# A nanobody against a polymerase nucleotidyl transferase domain

A tryptophan, set in a helix among other aromatic side chains, marked the binding site on this target, a polymerase nucleotidyl transferase domain-containing protein from unclassified Thermoplasmatales. All structures and outcomes described here were computed, and none was tested by experiment.

Target sequence: MDIFLENDLKRLRYLKNYEKVAESVKAICLKHDSKARVILFGSVLRGNWTGDSDIDLLVILQAPAAKDRITVDVWRKIEAPVEIHFSSEEMFKNWYMKFLDVYSEI

Starting nanobody: QVQLQESGGGLVQPGGSLRLSCAASGSTSGIFAMGWYRQVPGKERELVATIDFQGLTGFADSARGRFTISRGNAKNTVYLQMNNLKPEDTAVYYCWSPDRSNLSPETWGQGTQVTVSS

Co-folded model of the target and the binder:
């Protein structure tokens, strides 16, 4: 099997299973910030994703120092095409809750 | 303190275009998003478009499809490209940044007039 086709098939499997991917990311976040919240948004939730899409996650941290460790761990452990956005509770309340069109907390 | 400075307003004919610019200066480290509201006299300010540091955008229905918002190469600069302008787009346009904390409070620019002549 062509390695490019095999990688495309892996990517599609992750995109179809985006909820399980999001749960794996949340487990990583909770190891570094026990009160972290993870919000799924973007095309996978809207249902208009393509093979080039990412799984978009907003990670709400109480401990901003956890950001770099979460980033490294996600890069090392998560094979799926995720895009991580970090937020505080205030940033979530004052922008993301108001202006994201669709989102779901994991 | 954060200061927001708008530029680019003016008079245009219906169907024309304008590009508004906003630069933030001062204690900008707390800014994570910027945007544009507009106000017609006697009415409340209404959202036009907004963008966060990651490039996520929000638009009012009246602006969607005609206006785009982008960040500039310089930090804390945003642009509103307004195309196919209509008389109902006539308003004072305010640059805005959201409240994040007591150290990064909600901030408004002085406003720039956009007039679309009929």
């Amino acid at each position: 099997m062509d390695i490019f086709l095999e990688n495309d098939l892996k990517r599609l499997r992750y995109l179809k299973n985006y909820e399980k991917v999001a749960e794996s990311v949340k487990a990583i976040c909770l190891k570094h910030d026990s009160k972290a919240r993870v919000i799924l948004f973007g095309s996978v939730l809207r249902g208009n994703w393509t093979g080039d899409s990412d799984i978009d996650l907003l990670v709400i941290l109480q401990a901003p120092a956890a950001k770099d460790r979460i980033t490294v761990d996600v890069w090392r452990k998560i094979e799926a095409p995720v895009e991580i956005h970090f937020s505080s509770e205030e940033m979530f309340k004052n922008w993301y809750m108001k202006f994201l069109d669709v989102y779901s907390e994991i | 303190q954060v200061q927001l400075q708008e530029s680019g307003g003016g008079l245009v004919q219906p169907g024309g275009s304008l590009r508004l610019s906003c630069a933030a200066s001062g204690s900008t480290s707390g800014i994570f998003a910027m945007g544009w509201y507009r106000q017609v006299p006697g009415k409340e300010r209404e959202l036009v478009a907004t963008i966060d540091f990651q490039g996520l955008t929000g638009f009012a229905d009246s602006a969607r499809g005609r206006f785009t918002i982008s960040r500039g190469n310089a930090k804390n600069t945003v642009y509103l490209q307004m195309n196919n302008l209509k008389p109902e787009d006539t308003a004072v346009y305010y640059c805005w940044s959201p409240d994040r904390s007591n150290l990064s409070p909600e901030t408004w620019g002085q406003g720039t007039q956009v007039t679309v002549s009929s």

That tryptophan was Trp95, and all three of the nanobody's binding loops (CDRs) touched it. Numbering is sequential along each chain, not by an antibody scheme. Each step altered the working design, the best nanobody up to that point, and was compared with it.

## Step 1: Trp32, Phe52 and Glu99

The nanobody received tryptophan in place of Phe32, phenylalanine in place of Asp52 and glutamate in place of Asp99. On the target, Phe32 had touched Met91 and Trp95, Asp52 had met Trp95 and hydrogen-bonded to Tyr96, and Asp99 had a backbone hydrogen bond with Asn94. Predicted affinity fell sharply, and no reliable pose emerged. Crowding or the loss of Asp52's hydrogen bond may have contributed.

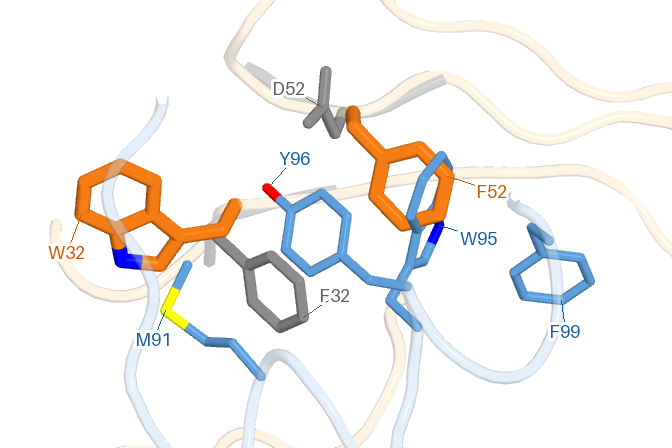
Trp32 and Phe52, overlaid on the earlier pose near target Met91, Trp95 and Tyr96, with old side chains gray, new ones orange and target residues blue. These views use one predicted model apiece and draw its polar contacts as dashes; the text goes by what most predictions agree on, which may be fewer bonds.

## Step 2: Gly33

Glycine went in place of Ala33, which lay against the target's Trp95. Predicted affinity dropped steeply, leaving the pose uncertain. In this setting the methyl group probably supplied packing or steadied CDR1.

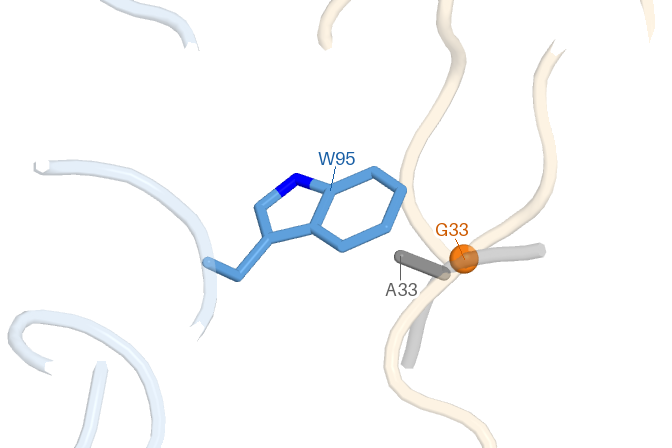
Glycine in place of Ala33, with target Trp95.

## Step 3: Ile32, Ala50, Tyr52 and Gly100

This step put isoleucine in place of Phe32, alanine in place of Thr50, tyrosine in place of Asp52 and glycine in place of Arg100. Together these had covered the target's Met91, Trp95, Tyr96 and Phe99, with Thr50 hydrogen-bonded to Trp95. Predicted affinity fell far, with no dependable pose. Two hydrogen-bonding side chains had gone at once, but no single cause could be isolated.

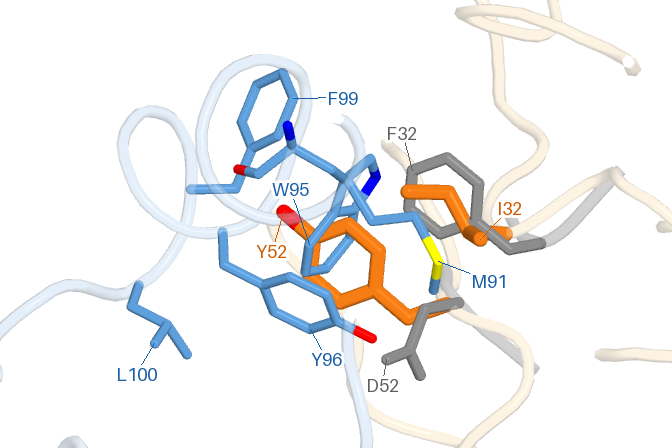
Tyr52 and Ile32, overlaid on the earlier pose near target Met91, Trp95 and Tyr96.

## Step 4: Gly33, Leu58, Phe96 and Ser98

The replacements were glycine in place of Ala33, leucine in place of Gly58, phenylalanine in place of Trp96 and serine in place of Pro98. Gly58 had lacked a steady partner; the others touched the target's Trp95, and Trp96 also its Phe99. Predicted affinity rose, and this became the working design.

The pose shifted. Leu58 reached the target's Phe99 and Leu100, Phe96 and Ser98 kept their predecessors' partners, and Gly33 only grazed Trp95. The nanobody's Phe53 gained target Met91, while Thr50 lost its hydrogen bond and Asp61 and Arg64 approached like charges. Wider hydrophobic coverage plausibly outweighed these costs. Glycine 33, harmful alone, was tolerated in this company.

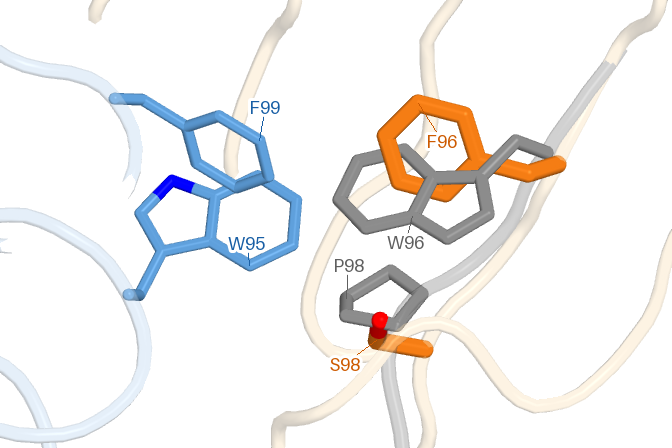
Phe96 and Ser98 with target Trp95 and Phe99, the old binder overlaid on the new pose.

## Step 5: Ile33, Leu51, Asn52 and Tyr53

Next came isoleucine in place of Gly33, leucine in place of Ile51, asparagine in place of Asp52 and tyrosine in place of Phe53. The first two had brushed the target's Trp95, Asp52 had hydrogen-bonded to its Tyr96, and Phe53 had touched its Met91. A large fall in predicted affinity followed, without a trustworthy pose. Isoleucine may have been too bulky for glycine's space.

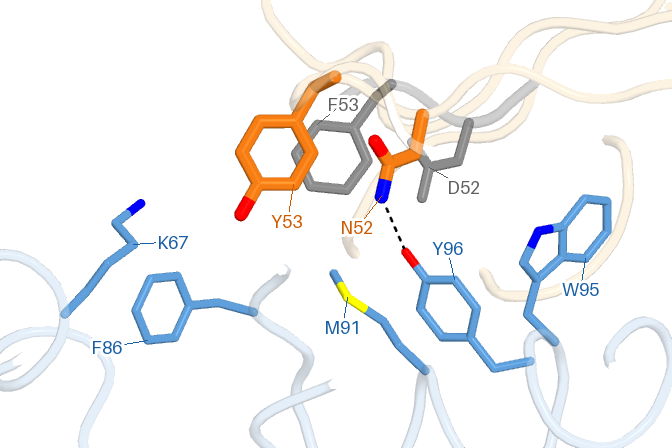
Asn52 and Tyr53, with target Met91, Trp95 and Tyr96.

## Step 6: Tyr32, Ile53, Phe54 and Trp58

The nanobody took tyrosine in place of Phe32, isoleucine in place of Phe53, phenylalanine in place of Gln54 and tryptophan in place of Leu58. Gln54 had hydrogen-bonded to the target's Tyr96 and Phe86 backbone; the others covered its Met91, Trp95, Phe99 and Leu100. Predicted affinity fell heavily, and the pose was unresolved. One possible reason was that phenylalanine could not make glutamine's bonds.

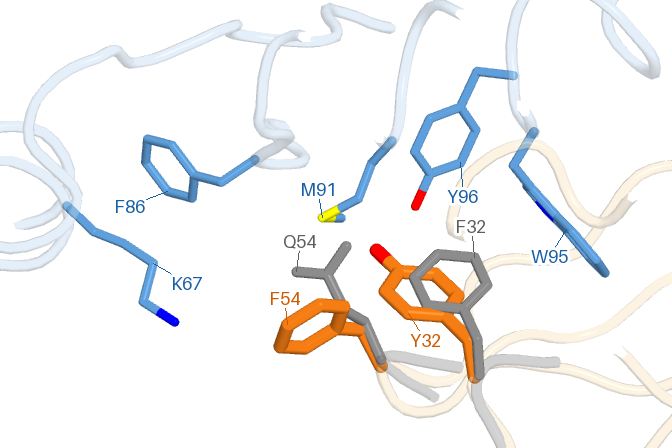
Phe54 and Tyr32, overlaid on the earlier pose near target Phe86, Met91, Trp95 and Tyr96.

## Step 7: Tyr32, Phe56 and Thr98

Tyrosine in place of Phe32 accompanied phenylalanine in place of Leu56 and threonine in place of Ser98. Leu56 had nestled against the target's Phe41, His85 and Tyr96; the other two touched its Trp95, and Phe32 also Met91. Predicted affinity fell sharply, with no convincing pose. All three replacements added bulk at existing contacts, which suggested crowding.

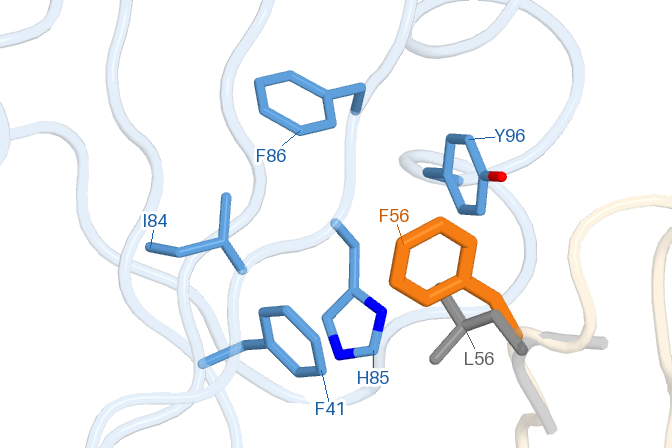
Phe56, overlaid on the earlier pose near target Phe41, His85 and Tyr96.

## Step 8: Trp96

Tryptophan went in place of Phe96, which rested on the target's Trp95 and Phe99. Predicted affinity declined steeply. Tryptophan kept both partners, but the nanobody's Asp52 traded packing on target Tyr96 for Trp95, and its Leu103 lost target Glu90. The larger ring, though present at the start, apparently disturbed its neighbours in the shifted pose.

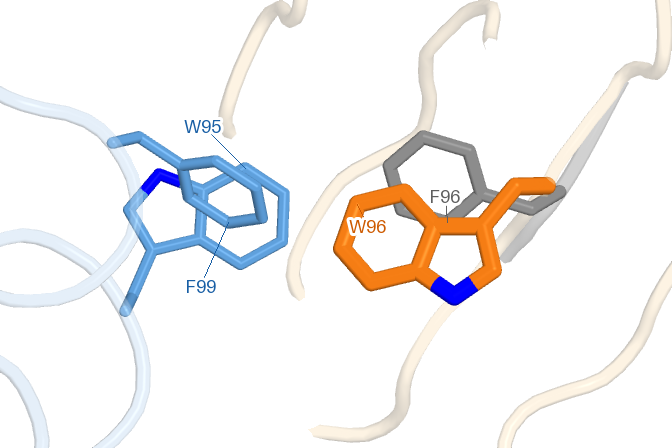
Tryptophan in place of Phe96, with target Trp95 and Phe99.

## Step 9: Ser56

Serine was tried in place of Leu56, the partner of the target's Phe41, His85 and Tyr96. Predicted affinity fell far, and no reliable pose remained. A small polar side chain presumably could not fill the space among those three rings.

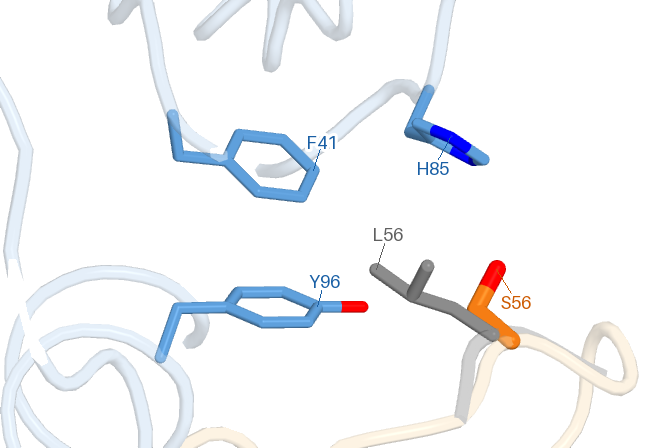
Ser56, overlaid on the earlier pose near target Phe41, His85 and Tyr96.

## Step 10: Ala33, Trp96, Gly104 and Leu105

This step combined alanine in place of Gly33, tryptophan in place of Phe96, glycine in place of Ser104 and leucine in place of Pro105. On the target, Gly33 had grazed Trp95, Phe96 had met Trp95 and Phe99, and Pro105 had touched Lys98; Ser104 had no regular partner. The fall in predicted affinity was large and the pose uncertain. Restoring alanine had not rescued tryptophan, although the other replacements clouded that comparison.

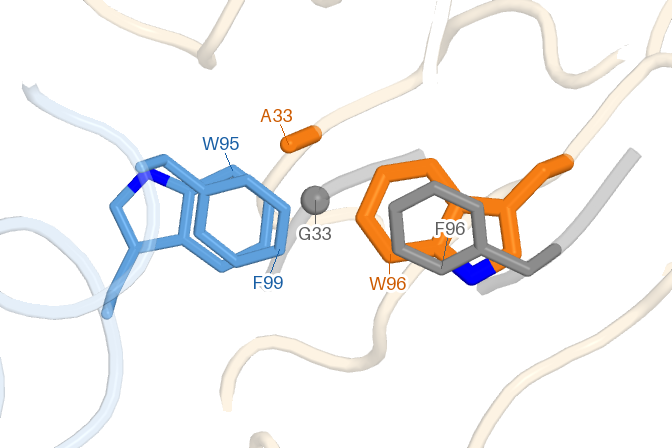
Trp96 and Ala33, with target Trp95 and Phe99.

## Step 11: Phe106

Phenylalanine went in place of Glu106, a CDR3 residue without steady target contact. Predicted affinity rose, and the replacement entered the working design. The new ring lay against the target's Trp95 and Phe99, probably burying more of that aromatic surface than a charged glutamate could.

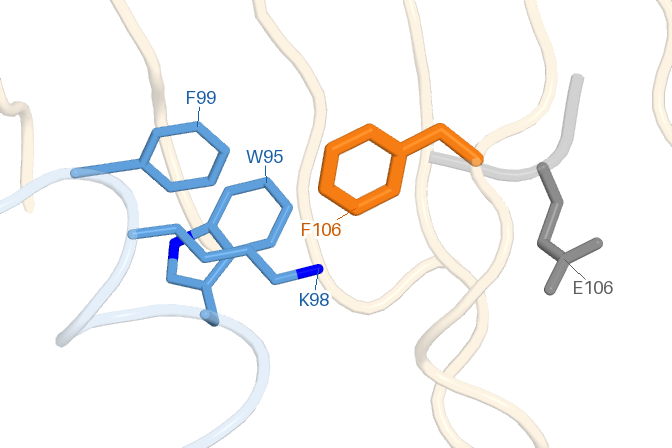
Phenylalanine in place of Glu106, with target Trp95, Lys98 and Phe99.

## Step 12: Gly105

Glycine was put in place of Pro105, which by then made no lasting target contact. Predicted affinity dropped sharply. Glycine barely reached the target's Lys98, the nanobody's Phe32 left target Tyr96 for Glu90 and Asn94, and its Arg64 lost a salt bridge to target Asp101. Proline's rigidity may have held CDR3, and with it the interface, in position.

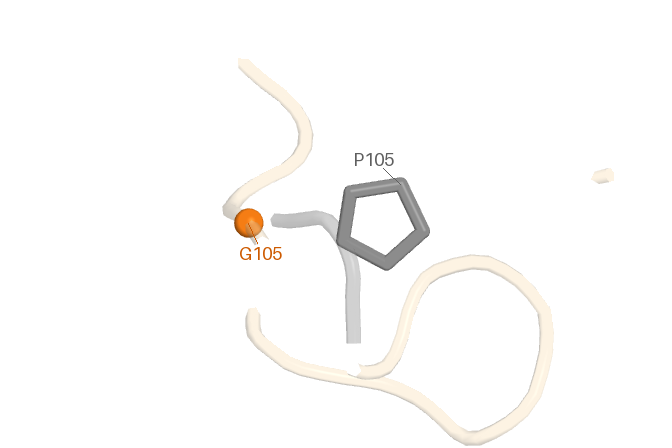
Glycine in place of Pro105, with no target residue near enough to draw.

## Step 13: Arg57, Phe100 and Asp102

The nanobody received arginine in place of Thr57, phenylalanine in place of Arg100 and aspartate in place of Asn102. None of the three then touched the target consistently. Predicted affinity increased, and all were carried forward. Only Phe100 gained a partner, the target's Met91. Rings pack well on methionine, but the gain could not be assigned to one replacement.

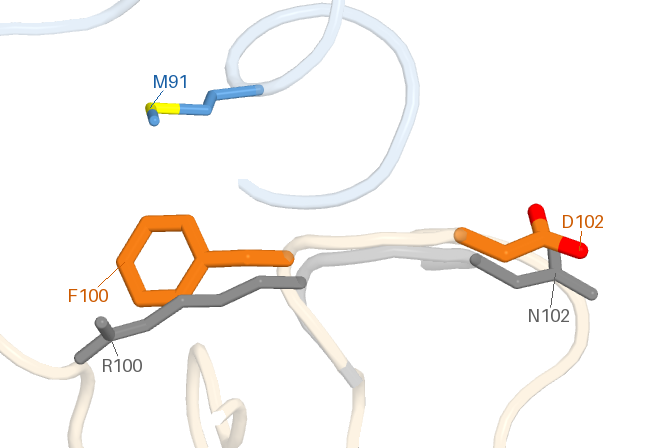
Phe100 and Asp102, with target Met91.

## Step 14: Leu32, His51, Phe58 and Tyr106

Here leucine stood in place of Phe32, histidine in place of Ile51, phenylalanine in place of Leu58 and tyrosine in place of Phe106. The originals had covered the target's Met91, Trp95, Tyr96, Phe99 and Leu100, with Ile51 only brushing Trp95. Predicted affinity fell heavily.

The pose moved: Leu32 left the target's Trp95 and Tyr96, and Tyr106 lost its Phe99 and merely skimmed the helix. Phe58's wider contacts and new CDR2 hydrogen bonds apparently could not repay the lost aromatic packing.

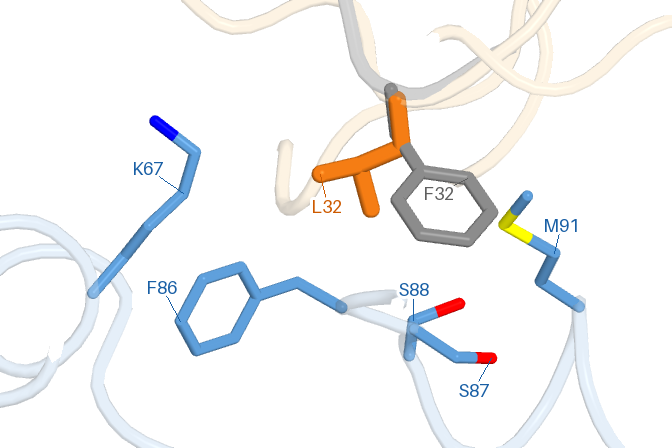
Leu32 with target Lys67, Phe86, Ser87 and Met91, the old binder overlaid on the new pose.

## Step 15: Trp56

Tryptophan went in place of Leu56, beside the target's Phe41, His85 and Tyr96. Predicted affinity showed a large fall. Those contacts survived, but the nanobody's Gln54 lost its hydrogen bond to target Tyr96, and its Arg64 lost the salt bridge. The bulky ring seemed to fit only at the expense of other contacts.

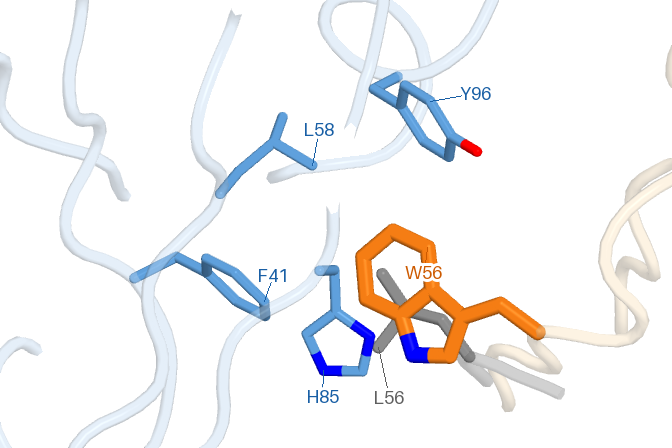
Tryptophan in place of Leu56, with target Phe41, His85 and Tyr96.

## Step 16: Val56, His96 and Val103

Valine in place of Leu56 came with histidine in place of Phe96 and valine in place of Leu103. Leu56 and Phe96 had rested on the target's aromatic rings, and Leu103 on its Glu90, Met91 and Asn94. Predicted affinity fell steeply, without a credible pose. Shorter or more polar side chains probably left these surfaces poorly covered.

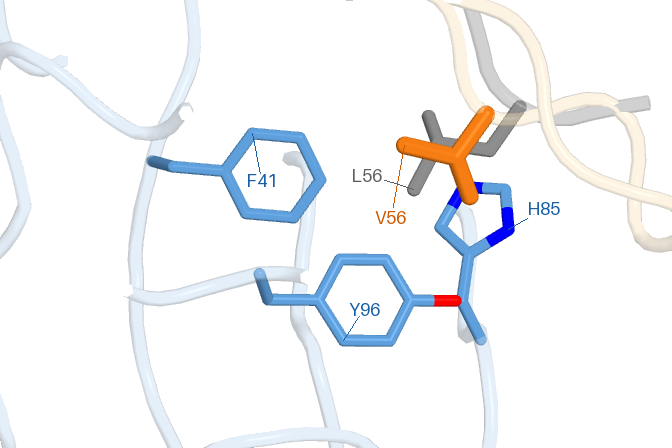
Valine in place of Leu56, with target Phe41, His85 and Tyr96.

## Step 17: Trp96

Tryptophan was again tried in place of Phe96, which now shared the target's Trp95 and Phe99 with Phe106. Predicted affinity dropped far. Tryptophan held both partners, but the nanobody's Phe106 lost target Trp95 and its Phe100 lost target Met91, again suggesting that the larger ring displaced useful neighbours.

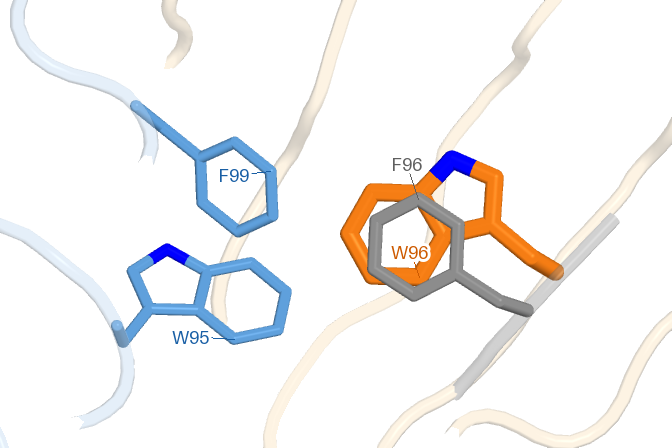
Tryptophan in place of Phe96, beside target Trp95 and Phe99.

## Step 18: Gly32, Asp96, Met104 and Leu106

This step placed glycine in place of Phe32, aspartate in place of Phe96, methionine in place of Ser104 and leucine in place of Phe106. All three phenylalanines had touched the target's Trp95, while Ser104 grazed its Asn94 and Lys98. Predicted affinity fell sharply, and the pose was undefined. Removing three rings and adding a charge likely dismantled the hydrophobic core of the interface.

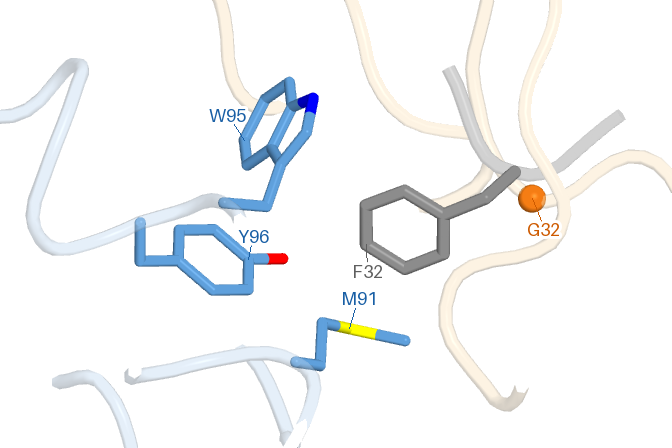
Glycine in place of Phe32, with target Met91, Trp95 and Tyr96.

## What the target wanted

The best design came from step 13 and carried the replacements of steps 4, 11 and 13. Its modelled interface was confident, and its predicted affinity stood far above the starting nanobody's.

Final nanobody: QVQLQESGGGLVQPGGSLRLSCAASGSTSGIFGMGWYRQVPGKERELVATIDFQGLRLFADSARGRFTISRGNAKNTVYLQMNNLKPEDTAVYYCFSSDFSDLSPFTWGQGTQVTVSS

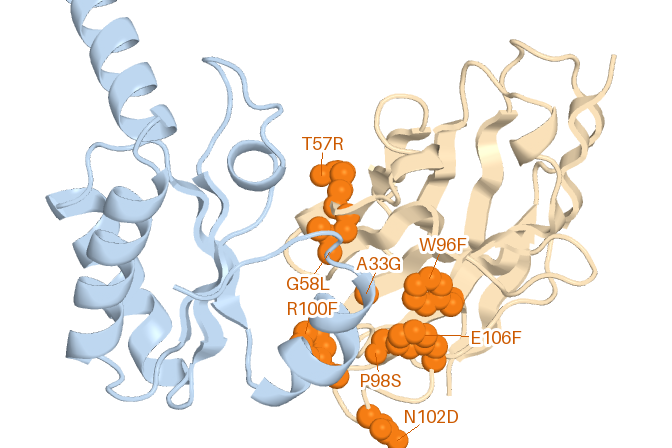
The final complex, with the target pale blue, the nanobody pale orange and side chains that differ from the start as orange spheres.

The predictions favored hydrophobic cover for the target's Trp95, Phe99 and Met91, supplied by nanobody phenylalanines at 32, 96, 100 and 106, with Leu58 and Leu103 at the edges. Single replacements supported Phe96 and Phe106 most directly. Against the target's Phe41, His85 and Tyr96, leucine at 56 outperformed both serine and tryptophan. The favored design also kept polar partners: Asp52 and Gln54 for target Tyr96, and Arg64 for target Asp101.

The predictions disfavored tryptophan at 96 in the shifted pose, much smaller or larger side chains at 56, and glycine in place of Pro105. Every variant that altered Phe32 or Asp52 also fared worse, though always alongside other replacements. Overall, predicted affinity rose when hydrophobic side chains reached the target from previously idle positions, and fell when added bulk cost neighbouring contacts.